A tryptophan on a helix of SseA, a 3-mercaptopyruvate sulfurtransferase from Bacillales, marks the site where two loops of a designed nanobody meet their target.

Target sequence: MQDVQQASASGSVVLIDSRYARRYAGLEEPIDAKAGHIPGAVNYFWKDVLNADGRWSGVDALEERFVKLGKDDAIIVYCGSGVSACPNVIALEEAGYTNVKLYSGSWSDWISYEENAVAIGNAEAHKDV

Starting nanobody: EVQLVESGGGLVQAGGSLRLSCAASGSSVKNQLNGWYRQAPGKQRVVVASIYGNGDQHYSNSVKGRFTISRDNAKNTVYLQMNSLKPEDTAVYYCWLINESDRAYWGQGTQVTVSS

In silico complex, binder last:
Amino acid sequence: MQDVQQASASGSVVLIDSRYARRYAGLEEPIDAKAGHIPGAVNYFWKDVLNADGRWSGVDALEERFVKLGKDDAIIVYCGSGVSACPNVIALEEAGYTNVKLYSGSWSDWISYEENAVAIGNAEAHKDV
Amino acid sequence: EVQLVESGGGLVQAGGSLRLSCAASGSSVKNQLNGWYRQAPGKQRVVVASIYGNGDQHYSNSVKGRFTISRDNAKNTVYLQMNSLKPEDTAVYYCWLINESDRAYWGQGTQVTVSS
Repeated sequence: MQDVQQASASGSVVLIDSRYARRYAGLEEPIDAKAGHIPGAVNYFWKDVLNADGRWSGVDALEERFVKLGKDDAIIVYCGSGVSACPNVIALEEAGYTNVKLYSGSWSDWISYEENAVAIGNAEAHKDV
Repeated sequence: EVQLVESGGGLVQAGGSLRLSCAASGSSVKNQLNGWYRQAPGKQRVVVASIYGNGDQHYSNSVKGRFTISRDNAKNTVYLQMNSLKPEDTAVYYCWLINESDRAYWGQGTQVTVSS
């Protein structure tokens, strides 16, 4: 959790929110007490590791998906409870990203602390241009 | 009610093998996204492996070539065959399931201890 607080405050580590875009944006939250995302996080929905055929995407497609991230970037991946982030971690490793960690507590842990800020908005508002 | 129950953990010497089982109830494992993660006390959770609805298997770099994930739809069970075990594989292993409605479930875990 402390590494995630530093990443959110500094912007020096890539934070990936693996949840459905409407939860990320703060438009719906069927599970947790607060809607939104960790400030500074970018949204990569975990299900998009699969292609249209329902198969895991090939390496070229995964590299294209993550193309805006530097291969040497420090990356922390989270979701709601630390499970649906797992597909993104594996996909990032397959695409050649070597410094990938899981925030196992994820959104449910983040919002349990009063001092942790929340952000809202769609994925385009947080993507690098 | 979805429940996942892991079994097959235990103590094994380095270089040995174990097969973990994850019996599911309340949801079919068929055509779902299943997997394993592990966590040692005071350590971060480590992703291990995933298996998908069509049976495609994917592994974290730390276990490739040593671990094999599989699924038996008739028994509604997911397996993790762990070979060439190392002390750093020591952890509680949790199986997980993510359904079509983006809901995630995980079990109580099974302890694996690899002695040097």

Numbering is sequential along each chain. All structures and binding effects here, however believable, are computed rather than measured. Each trial alters the working design, the best so far, and is compared with it.

## Trial 1

Binder Asp56, in CDR2, forms a salt bridge with target Arg55. What does D56L do?

Prediction: The variant scores far below the working design and has no reliable pose. Leucine may be too bulky or too nonpolar here.

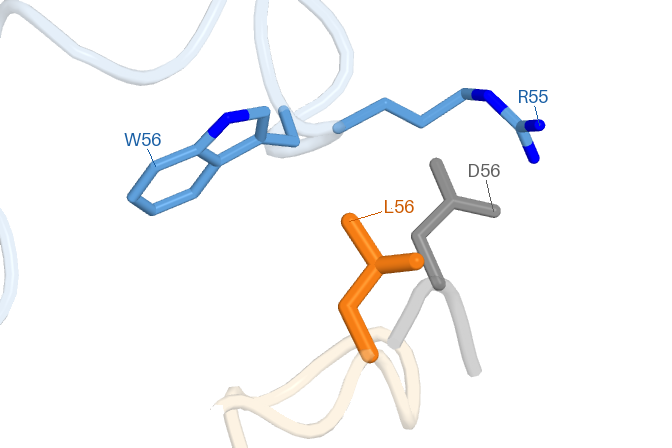
D56L beside target Arg55 and Trp56, with the old side chain gray, the new one orange and target residues blue. These views use one predicted model apiece and draw its polar contacts as dashes; a bond that most other predictions lack is treated as absent in the text.

## Trial 2

In CDR1, binder Leu33 rests against target Trp46 and Pro87. How does L33K fare?

Prediction: Predicted affinity falls sharply, and no dependable complex emerges. Burying a charge against these nonpolar rings is probably costly.

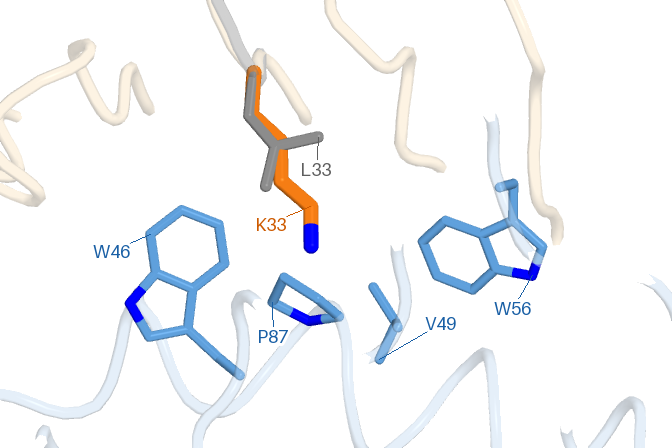
L33K laid onto the earlier pose, with target Trp46, Val49, Trp56 and Pro87.

## Trial 3

Binder Asp56 pairs with target Arg55. What happens with D56E, which lengthens the acid by one carbon?

Prediction: It scores far below the working design, with its placement uncertain. Keeping the charge is not enough, which suggests that side-chain length matters.

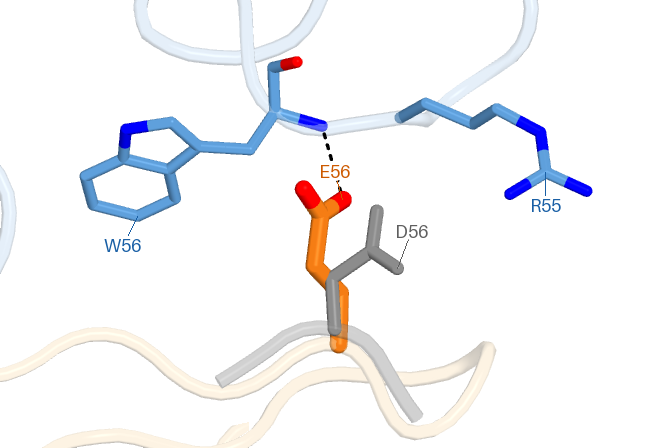
D56E near target Arg55 and Trp56.

## Trial 4

Binder Tyr52, in CDR2, touches target Leu50. What follows from Y52L?

Prediction: Predicted affinity falls. Leucine reaches target Leu50, Arg55 and Trp56, but binder Asp102 loses its contact with target Phe45 and its hydrogen bond to Trp46, while gaining a salt bridge to Lys47. The aromatic ring may help seat the wider interface.

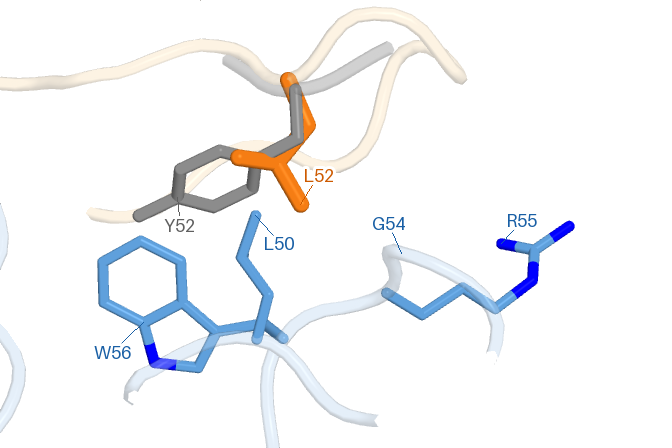
Y52L with target Leu50, Gly54, Arg55 and Trp56.

## Trial 5

In CDR3, binder Asp102 lies against target Phe45 and Trp46, hydrogen bonding to the latter. What does D102N bring?

Prediction: A steep fall in predicted affinity, with no trustworthy pose. Asparagine is similar in size, so the acid's charge or its strength as a hydrogen-bond acceptor probably matters.

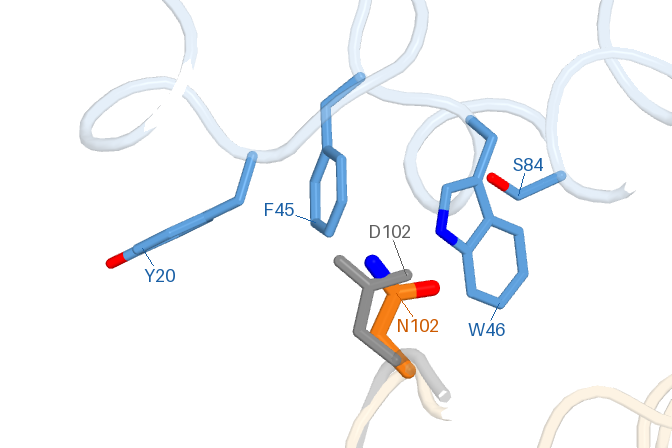
D102N laid onto the earlier pose, with target Tyr20, Phe45, Trp46 and Ser84.

## Trial 6

Binder Ile98, in CDR3, sits among target Trp46, Val83, Ser84 and Pro87. How does I98W compare?

Prediction: It scores far below the working design and cannot be placed reliably. The indole is probably too large for this space.

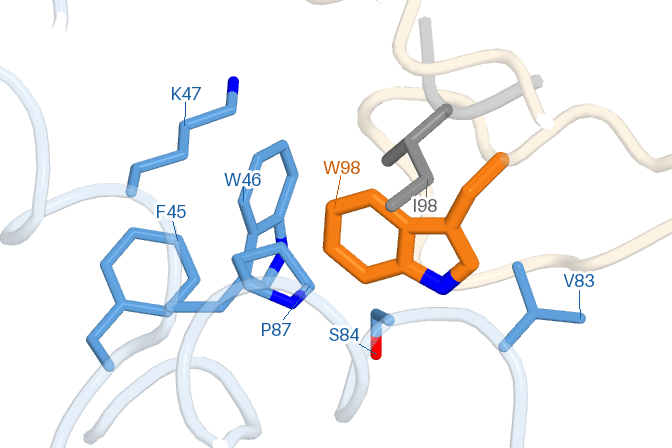
I98W among target Trp46, Val83, Ser84 and Pro87.

## Trial 7

Binder Asn54, in CDR2, only grazes target Arg55. What does N54D do?

Prediction: Predicted affinity rises, and N54D joins the working design. Asp54 forms a salt bridge with target Arg55, while binder Asp56 gives up its own. Position 54 may offer the better approach to the arginine.

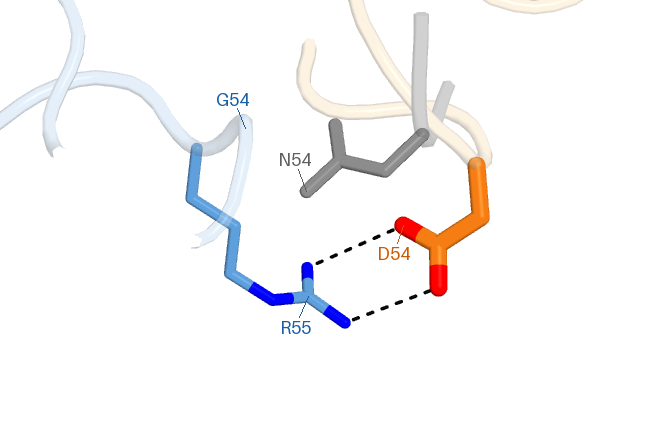
N54D beside target Gly54 and Arg55.

## Trial 8

Binder His58, in CDR2, contacts target Trp56 and Glu94, with a hydrogen bond to the glutamate. What follows from H58L?

Prediction: The variant scores above the working design, and H58L is kept. Leucine retains both neighbors and adds target Ile90, while binder Leu33, Ser50 and Tyr52 now touch target Trp56. A fuller nonpolar cluster apparently outweighs the lost hydrogen bond.

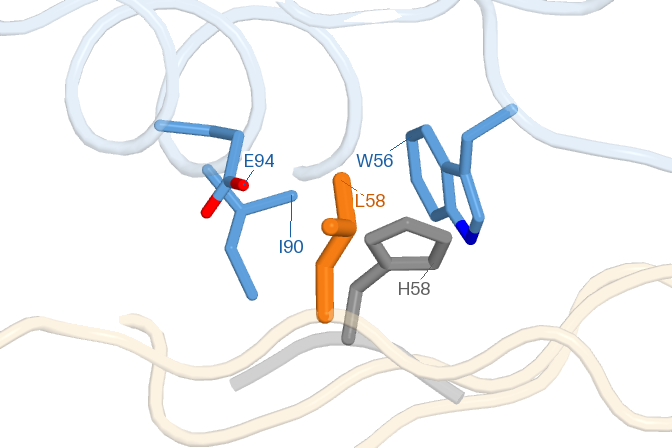
H58L with target Trp56, Ile90 and Glu94.

## Trial 9

Binder Leu33 now meets target Trp46, Trp56 and Pro87. How does L33V fare?

Prediction: Predicted affinity falls steeply. Valine touches only target Trp46, so although it is nonpolar, it seems too short to span the two tryptophans.

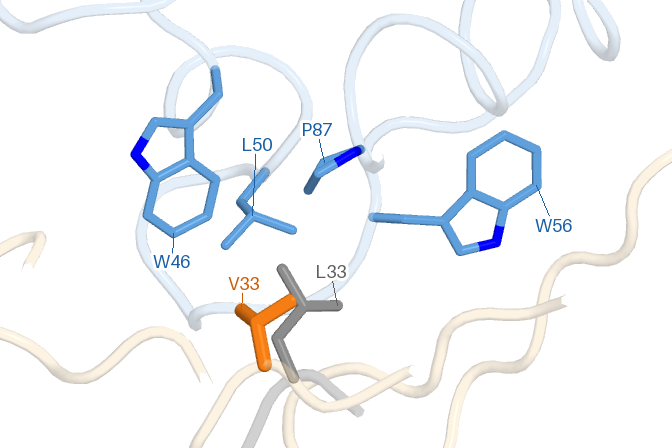
L33V with target Trp46, Leu50, Trp56 and Pro87.

## Trial 10

Binder Ile98 currently contacts target Trp46, Ser84 and Pro87. What happens when I98L moves its branch point?

Prediction: The variant scores below the working design. Leucine keeps target Trp46 and gains Val83 but loses Ser84 and Pro87, and several CDR2 contacts also go. With volume unchanged, shape is the likely cause.

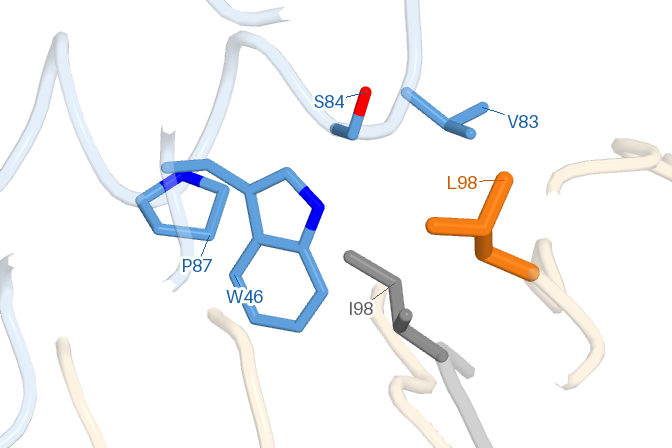
I98L among target Trp46, Val83, Ser84 and Pro87.

## Trial 11

Binder Tyr52 now lies along target Leu50, Gly54, Arg55 and Trp56. What does Y52L do in this setting?

Prediction: Predicted affinity falls sharply. Leucine keeps these neighbors except target Gly54, and binder Asp102 no longer rests against target Lys47. Both trials of this change suggest that a broad ring fits the target loop better.

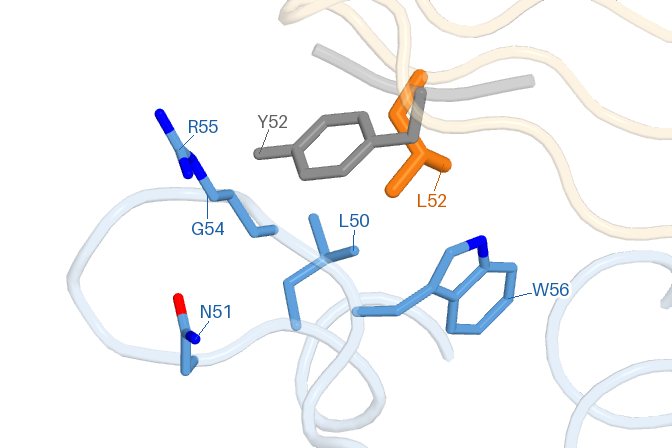
Y52L beside target Leu50, Asn51, Gly54, Arg55 and Trp56.

## Trial 12

Binder Tyr105, in CDR3, just brushes target Val83. How does Y105K compare?

Prediction: It scores far below the working design. Lysine makes no lasting target contact, and binder Tyr52 loses touch with target Arg55 and Trp56. Local contacts do not explain so large a loss; the tyrosine may support the shape of CDR3.

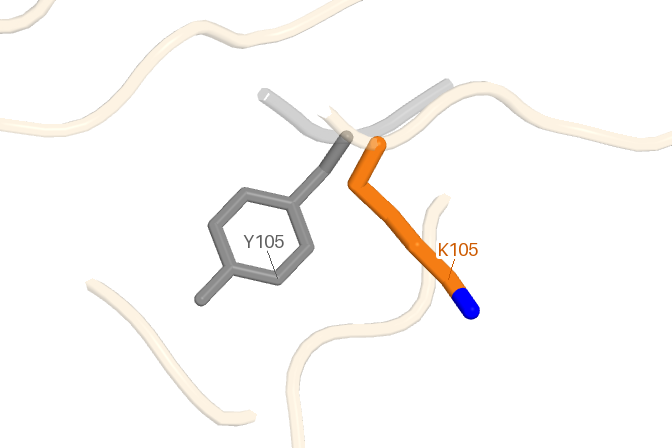
Y105K, with no target residue near enough to draw.

## Trial 13

Binder Leu33 touches target Trp46, Trp56 and Pro87. Binder Asp56 lies against target Arg55 and Trp56, with backbone-mediated hydrogen bonds to the latter. What does L33G/D56N bring?

Prediction: A large fall in predicted affinity, with no dependable pose. Removing the leucine side chain is a plausible cause given earlier changes there, but the two effects cannot be separated.

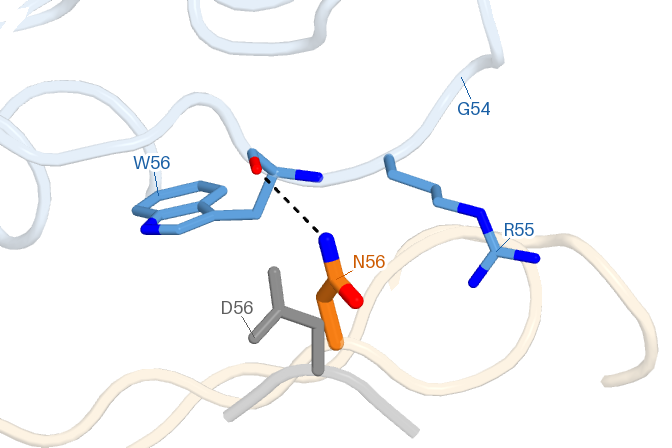
The D56N change near target Gly54, Arg55 and Trp56.

## Trial 14

Binder Ala104, in CDR3, sits against target Val83. What follows from A104S?

Prediction: Predicted affinity is about level, and alanine stays. Serine still touches target Val83, as binder Ile98 now does too. The hydroxyl seems tolerated without adding anything.

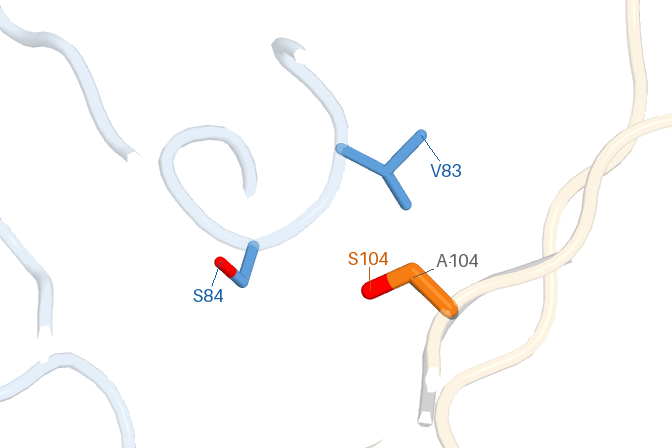
A104S beside target Val83 and Ser84.

## Trial 15

In CDR2, binder Ser50 touches target Trp56, while binder Asp56 contacts target Arg55 and Trp56 and hydrogen bonds with the tryptophan. How does S50G/D56S fare?

Prediction: It scores above the working design, and both changes are kept. Gly50 only skims target Trp56 and Ile90, while Ser56 preserves the hydrogen bonds and the contact with target Arg55. Binder Asp102 trades a salt bridge with target Lys47 for a hydrogen bond to Trp46. Smaller residues may let CDR2 settle better, though neither change can be credited alone.

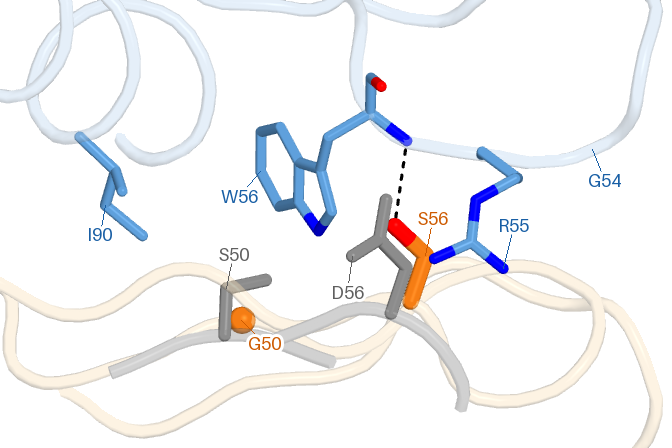
S50G/D56S with target Gly54, Arg55, Trp56 and Ile90.

## Trial 16

Binder Gly50 makes only glancing contact with target Trp56 and Ile90. What does G50E do?

Prediction: Predicted affinity falls steeply, and the complex becomes uncertain. Glutamate probably forces both bulk and charge into a tight nonpolar space.

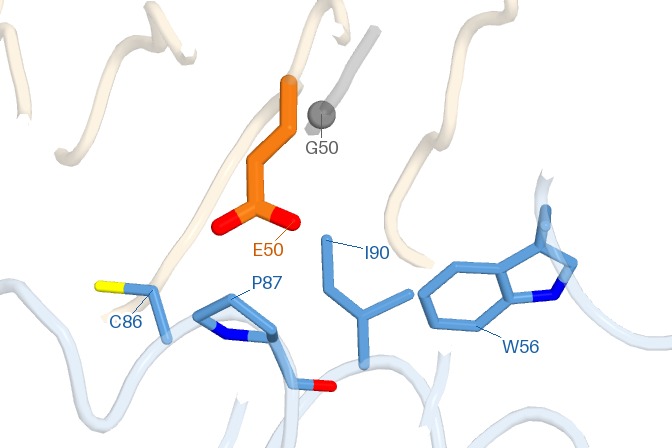
G50E among target Trp56, Cys86, Pro87 and Ile90.

## Trial 17

Binder Ser56 touches target Arg55 and shares backbone-mediated hydrogen bonds with target Trp56. How does S56Y compare?

Prediction: It scores far below the working design. Tyrosine contacts and hydrogen bonds to target Trp56, but the backbone bonds disappear. Binder Leu33 also loses target Trp56, and binder Tyr52 loses target Gly54 and Arg55. The large ring probably pushes the loops apart.

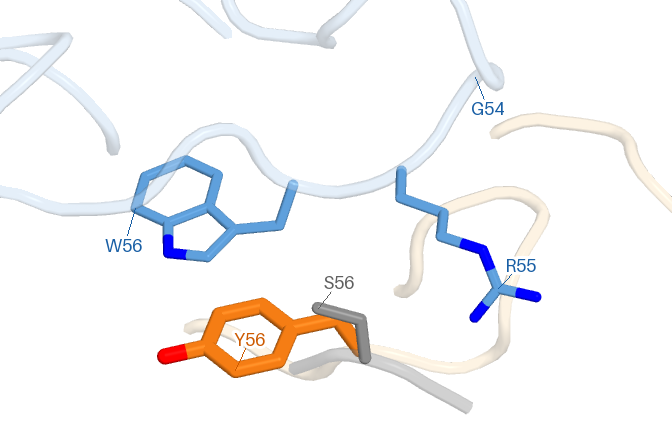
S56Y near target Gly54, Arg55 and Trp56.

## The final design

The best design carries S50G/N54D/D56S/H58L. It scores far above the start, and its interface is predicted with confidence.

Final nanobody: EVQLVESGGGLVQAGGSLRLSCAASGSSVKNQLNGWYRQAPGKQRVVVAGIYGDGSQLYSNSVKGRFTISRDNAKNTVYLQMNSLKPEDTAVYYCWLINESDRAYWGQGTQVTVSS

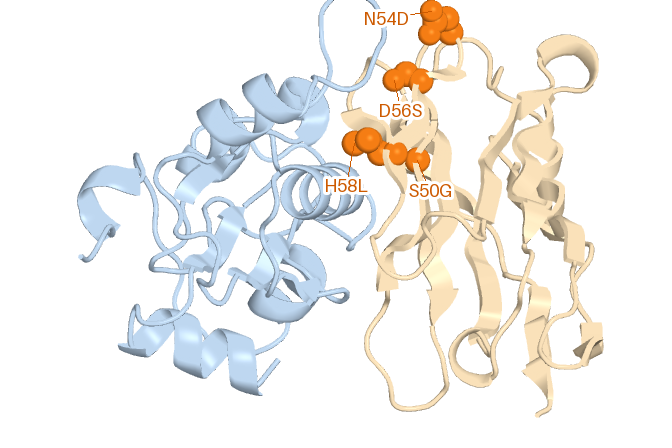
The whole final complex, with the target pale blue, the binder pale orange and side chains that differ from the start as orange spheres.

## What this target wants

The predictions favor closely fitted nonpolar side chains around target Trp46, Trp56, Pro87 and Ile90: leucine at binder positions 33 and 58, and isoleucine at 98. Along the target loop bearing Arg55, they favor binder Tyr52, an acid at 54, and a small polar residue at 56 together with glycine at 50. In CDR3 they favor keeping Asp102 and Tyr105, while position 104 accepts alanine or serine.

Binder Arg45, Val47, Trp96 and Trp106 extend the modelled interface, and binder Lys64 and Glu100 pair with target Glu94 and Lys47, respectively, though no trial tests these positions.

The predictions disfavor larger side chains at binder positions 56 and 98, lysine at 33, glutamate at 50, and shortening of Leu33. Even conservative swaps such as D56E, I98L and D102N lower predicted affinity, so exact shape and charge appear to matter here.